User: Which surface of this DUF469 domain-containing protein from Burkholderiales does the nanobody cover?

Target: MTKHRSRRQRKKLHVGEFQEFGFAFKTQLKDGAREEVFVDALLEEVIEPNGLEFGGWANGGFITKSERGSVSAEDRTALIDWLRARSDVASARVSELVDAWYTDFVTEDALAPVVG

Starting nanobody: QVQLVESGGGLVQAGGSLRLSCTASGRTDDISTRAWFRQAPGKEREFLATVTLKPPFAYYMDSVKGRFTISRDKGKNTVYLQMDSLKPEDTAVYYCTARPYSQYGEKYWGQGTQVTVSS

Advisor: It covers the target's strands around G55, G56, W57 and F62, a helix carrying D40, L43 and E44, and a loop around W101. Numbering is sequential along each chain, without an antibody scheme. Every structure and outcome here is computed, and no binding has been measured. Each variant is built on and compared with the incumbent, the best design so far.

User: What happens with T to Y at position 50 and P to V at position 55?

Advisor: Predicted affinity falls sharply. In the binder's CDR2, T50 lies against the target's G55 and G56, and P55 against its T64, A100 and W101. The variant has no reliable placement, so neither mutation can be singled out. The starting design stays.

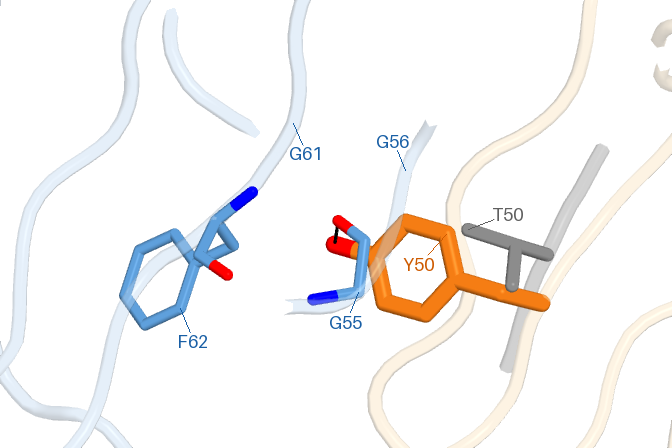
T to Y at position 50 near target G55 and G56, with the old side chain gray, the new one orange and target residues blue. Here and below, any dashes link polar atoms that lie close in one sampled model; the discussion ignores those that don't recur across predictions.

User: And P to F at position 56?

Advisor: It ranks lower and is dropped. The binder's P56 rests on target W101, whereas phenylalanine only grazes target T103 and D104, and the nanobody shifts. The compact, rigid proline may suit this spot better than a projecting aromatic ring.

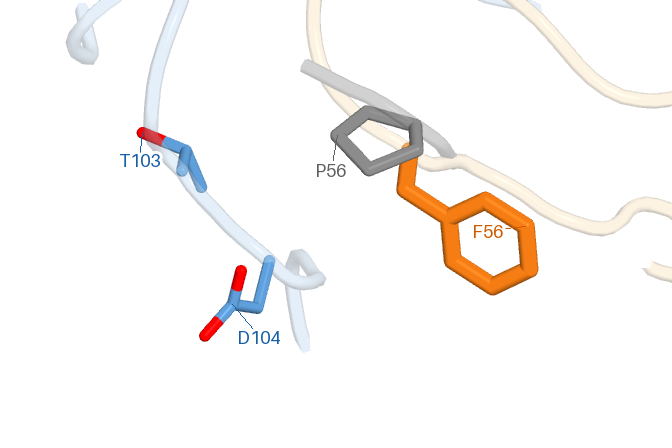
P to F at position 56 near target T103 and D104, with the old binder overlaid on the new pose.

User: What about Y to R at position 101, in CDR3?

Advisor: Predicted binding is stronger, making this the incumbent. Tyrosine hardly reaches the target's E48 and E53. Arginine lies against target S66, while the binder's S32 gains a hydrogen bond to target E53. A positive charge plausibly suits this acidic neighborhood, although arginine forms no salt bridge in this model.

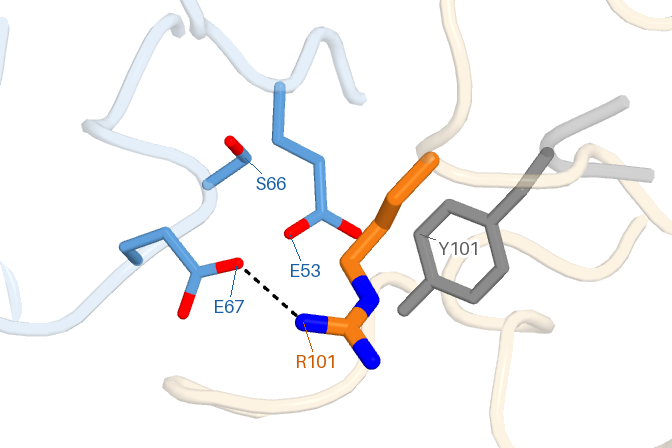
Y to R at position 101, with target E53, S66 and E67.

User: How does P to L at position 55 fare with R to S at position 99?

Advisor: The calculation strongly disfavors the pair, and neither is kept. Leucine retains proline's contacts with target T64 and W101 but misses A100. The binder's R99 touches target L43 and hydrogen-bonds to the backbone of target F54; serine makes no lasting contact, and the pose moves. Losing that arginine is a plausible cause, but the mutations are not separated.

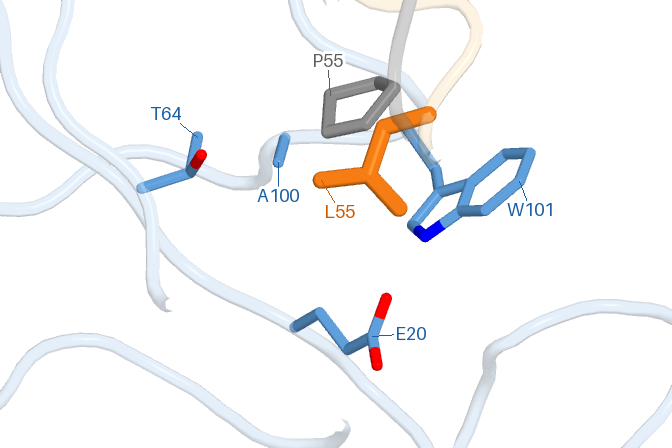
P to L at position 55, with target T64, A100 and W101.

User: What does T to R at position 50 do?

Advisor: It ranks far lower and is discarded. Threonine sits against the target's G55 and G56, but with arginine the model finds no dependable pose. Glycines have no side chains, so the binder lies close to the target's backbone here and probably lacks room for a large residue. That would also fit the earlier tyrosine variant.

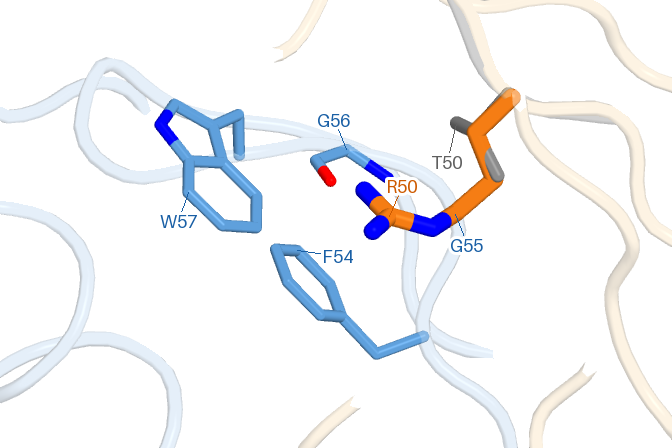
T to R at position 50, overlaid on the earlier pose, with target F54, G55, G56 and W57.

User: And T to I at position 52?

Advisor: Predicted affinity is about unchanged, so threonine stays. This CDR2 residue trades contact with target E53 for target F54, G55 and F62. Isoleucine offers more nonpolar surface, but the new contacts bring no clear advantage.

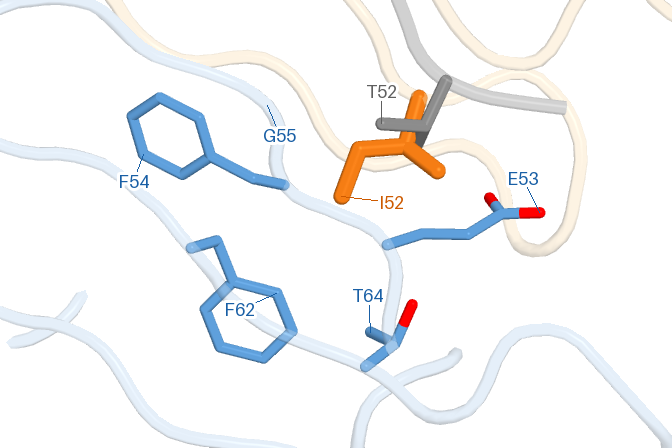
T to I at position 52, with target E53, F54, G55 and F62.

User: What comes of Y to L at position 59?

Advisor: The variant ranks about level, and the incumbent remains. The binder's Y59, in CDR2, spans target G56, N59, G60 and G61, hydrogen-bonding to N59 and the G60 backbone. Leucine touches only G60. The pose shifts and the binder's K54 gains a salt bridge to target E20, which may offset the loss.

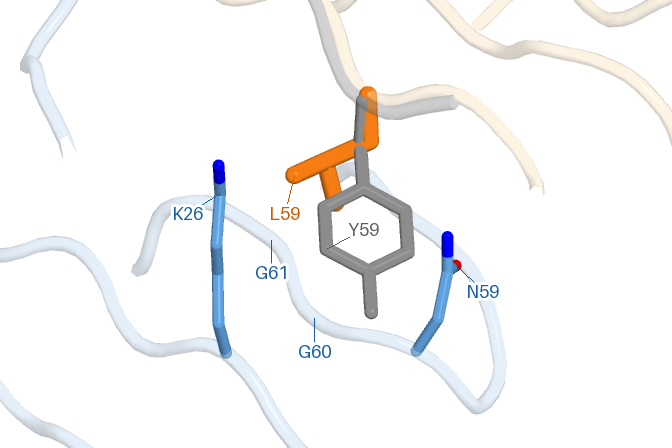
Y to L at position 59 near target N59, G60 and G61, with the old binder overlaid on the new pose.

User: How about K to R at position 54?

Advisor: Predicted affinity rises, and the mutation is carried forward. In the incumbent, this CDR2 lysine leans on target W101. Arginine keeps that contact, touches target R68 and forms a salt bridge with target E20. Its broad guanidinium group probably engages the carboxylate more readily than lysine's amine does.

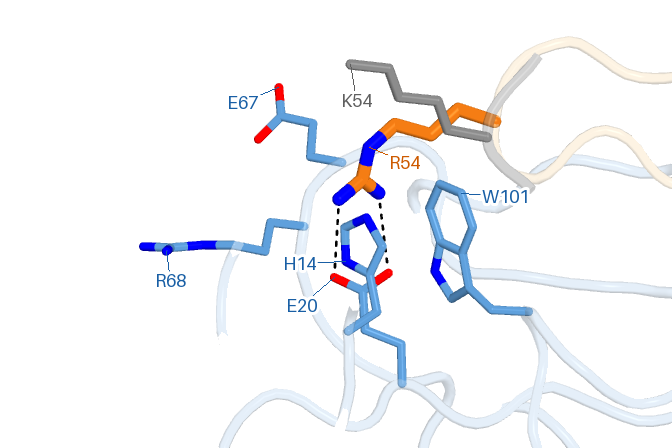
K to R at position 54, with target E20, R68 and W101.

User: What about P to W at position 55 with Y to T at position 59?

Advisor: The calculation shows no real preference, so neither is adopted. Tryptophan keeps proline's contacts with target T64 and W101, loses A100, and reaches E53 and F62. Threonine gives up tyrosine's hydrogen bonds and touches only target G56. A gain at one position could be masking a loss at the other.

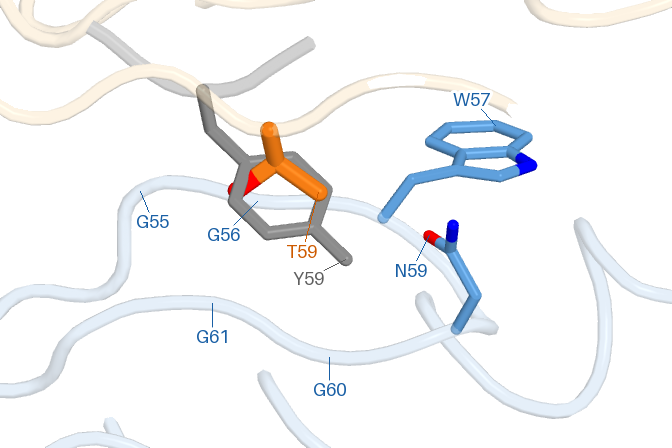
Y to T at position 59, with target G56, N59, G60 and G61.

User: And F to Y at position 57?

Advisor: Predicted binding is much the same, and the incumbent stands. Either ring at this CDR2 position rests against target F62, and the added hydroxyl finds no partner in this model.

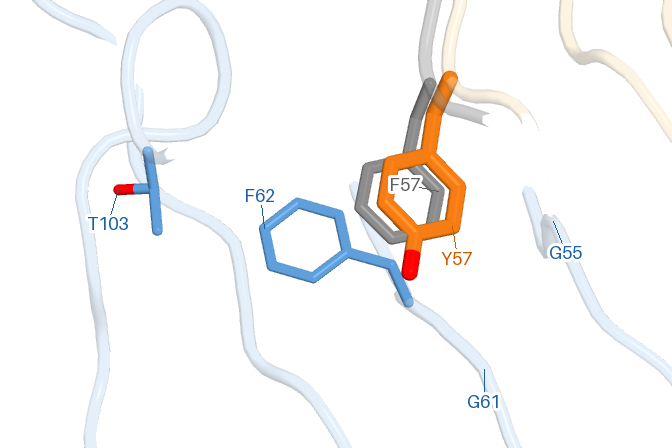
F to Y at position 57, with target G61, F62 and T103.

User: What happens with T to L at position 52?

Advisor: It ranks higher and becomes the incumbent. Threonine now only brushes target F54 and G55, while leucine settles against G55, and the binder's R101 gains contact with target E53. Since isoleucine brought no gain, shape may matter more than hydrophobicity alone: leucine branches farther from the backbone. The isoleucine variant lacked the binder's R54, however, so the comparison is imperfect.

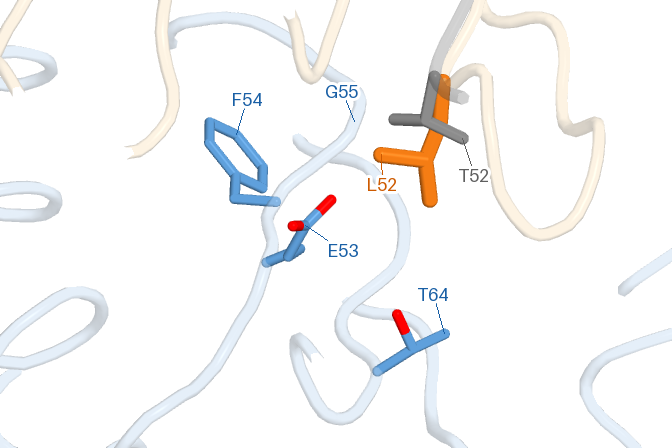
T to L at position 52, with target E53, F54 and G55.

User: And Y to E at position 59?

Advisor: Predicted binding is much weaker, so tyrosine stays. Glutamate forms a salt bridge with target K26 and hydrogen-bonds to target N59, but loses tyrosine's cover over target G56, G60 and G61. The binder's P55 also leaves target T64 and W101. Uncharged leucine and threonine variants were tolerated, which suggests that stripping water from a charge here costs more than the salt bridge returns.

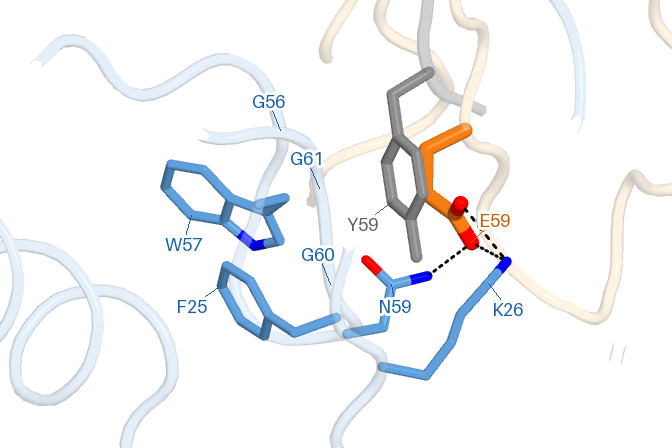
Y to E at position 59, with target K26, G56, N59, G60 and G61.

User: What about P to V at position 55 together with F to Y at position 57?

Advisor: The calculation favors this pair, and both join the incumbent. Valine touches target T64, A100 and W101, just as proline does. Tyrosine keeps the ring contact with target F62, exchanges G61 for T103, and hydrogen-bonds to the backbone of target V106. Tyrosine alone made no difference in an earlier background, so valine or the binder's L52 may help position it, but neither new mutation can take sole credit. Valine's presence here also points to position 50 as the likelier problem in the first variant.

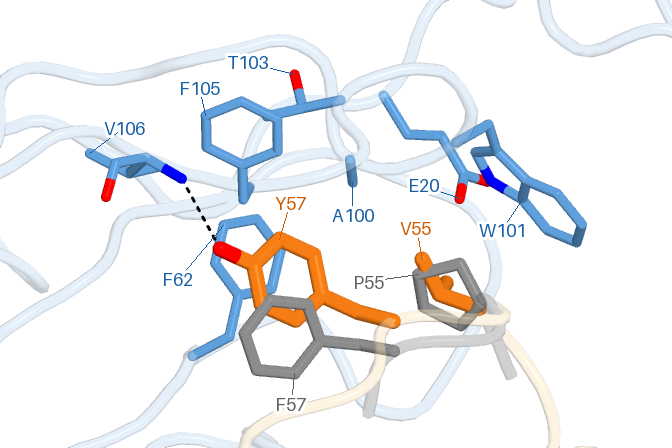
P to V at position 55 and F to Y at position 57, with target F62, A100, W101, T103 and V106.

User: How does K to M at position 107 fare?

Advisor: Its rank hardly moves, and it is not kept. This CDR3 lysine has no persistent target contact, whereas methionine reaches target W57. Meanwhile the binder's R99 loses its hydrogen bonds to the target backbone, and its Y104 loses the bond to target E48, perhaps cancelling any benefit.

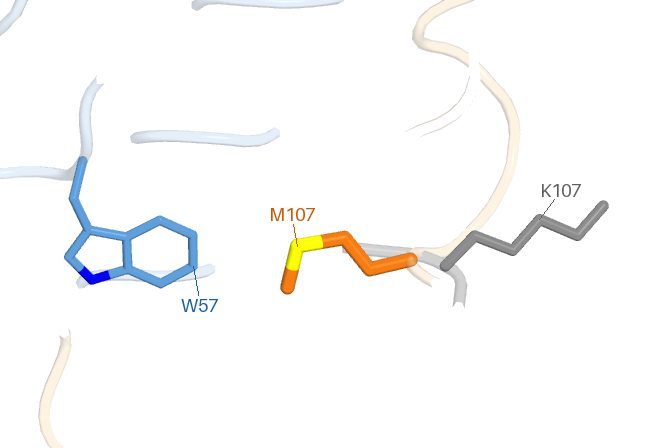
K to M at position 107, with target W57.

User: And R to K at position 101?

Advisor: Predicted affinity holds roughly steady, and arginine stays. The incumbent's R101 now forms a salt bridge with target E53, while lysine only skims target E48 and E53. Positive charge near these acids may matter more than that particular bridge.

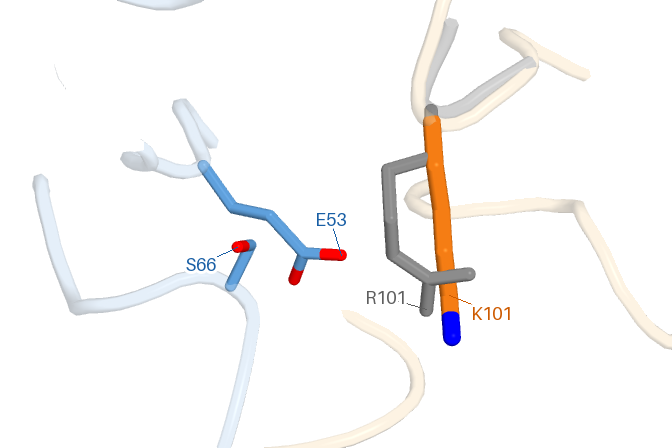
R to K at position 101, with target E53 and S66.

User: What does Q to D at position 103 do?

Advisor: The ranking is essentially unchanged, as is the incumbent. Neither side chain at this CDR3 position holds a contact with the target. The binder's Y104 loses its hydrogen bond to target E48 at no evident cost.

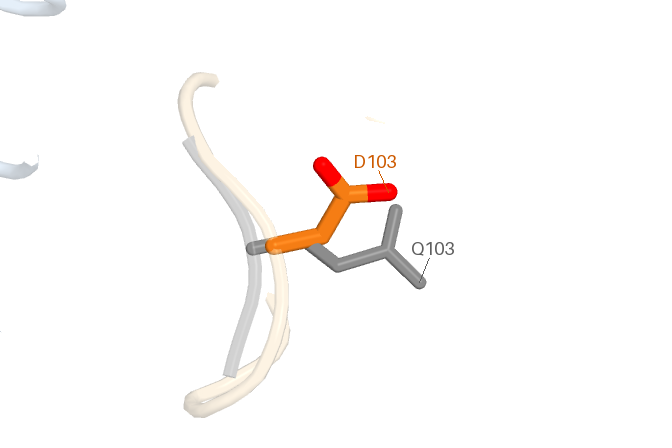
Q to D at position 103, with no target residue close enough to draw.

User: And G to T at position 105?

Advisor: It is neither favored nor disfavored, so glycine stays. In the incumbent, this CDR3 glycine just grazes target D40 and L43. Threonine rests against D40, but the binder's Y104 loses contact with target E48, possibly an even trade.

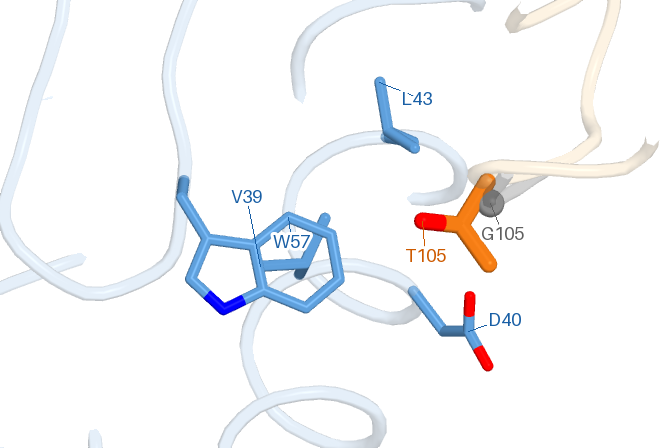
G to T at position 105, with target D40 and L43.

User: Which design is best overall?

Advisor: The incumbent, which ranks far higher than the start and has a confidently predicted interface. It carries T to L at position 52, K to R at position 54, P to V at position 55, F to Y at position 57 and Y to R at position 101.

Final nanobody: QVQLVESGGGLVQAGGSLRLSCTASGRTDDISTRAWFRQAPGKEREFLATVLLRVPYAYYMDSVKGRFTISRDKGKNTVYLQMDSLKPEDTAVYYCTARPRSQYGEKYWGQGTQVTVSS

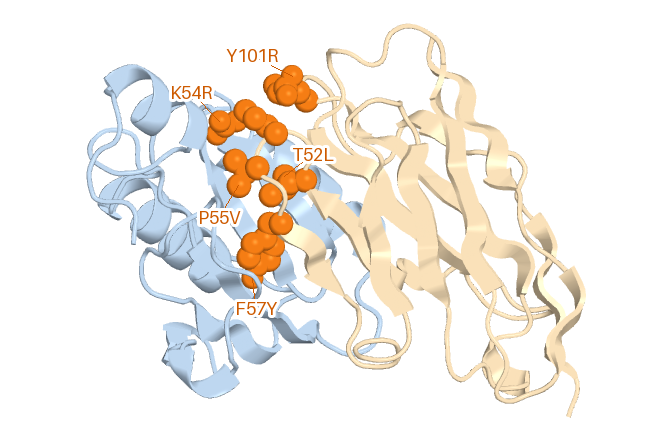
The final complex, with the target pale blue, the binder pale orange and the changed side chains as orange spheres.

User: What does this target want from a binder?

Advisor: The predictions favor a close fit over its glycine-rich strands, with positive charges beside its acidic residues. In the binder, that means small threonine at 50 and leucine at 52 over target G55, and an uncharged residue such as tyrosine at 59. They favor arginine at 54 for target E20, and arginine or lysine at 101 near target E53. Valine at 55 and proline at 56 meet target W101, with tyrosine at 57 against target F62.

The binder's F37, F47 and E106 against target W57, D62 paired with target K26, and R99 and Y104 beside target L43 complete the modelled interface, though none is varied alone. The substitutions tried at binder positions 103, 105 and 107 offer little. The predictions argue against bulk at 50, phenylalanine at 56, glutamate at 59 and, less certainly, giving up arginine at 99.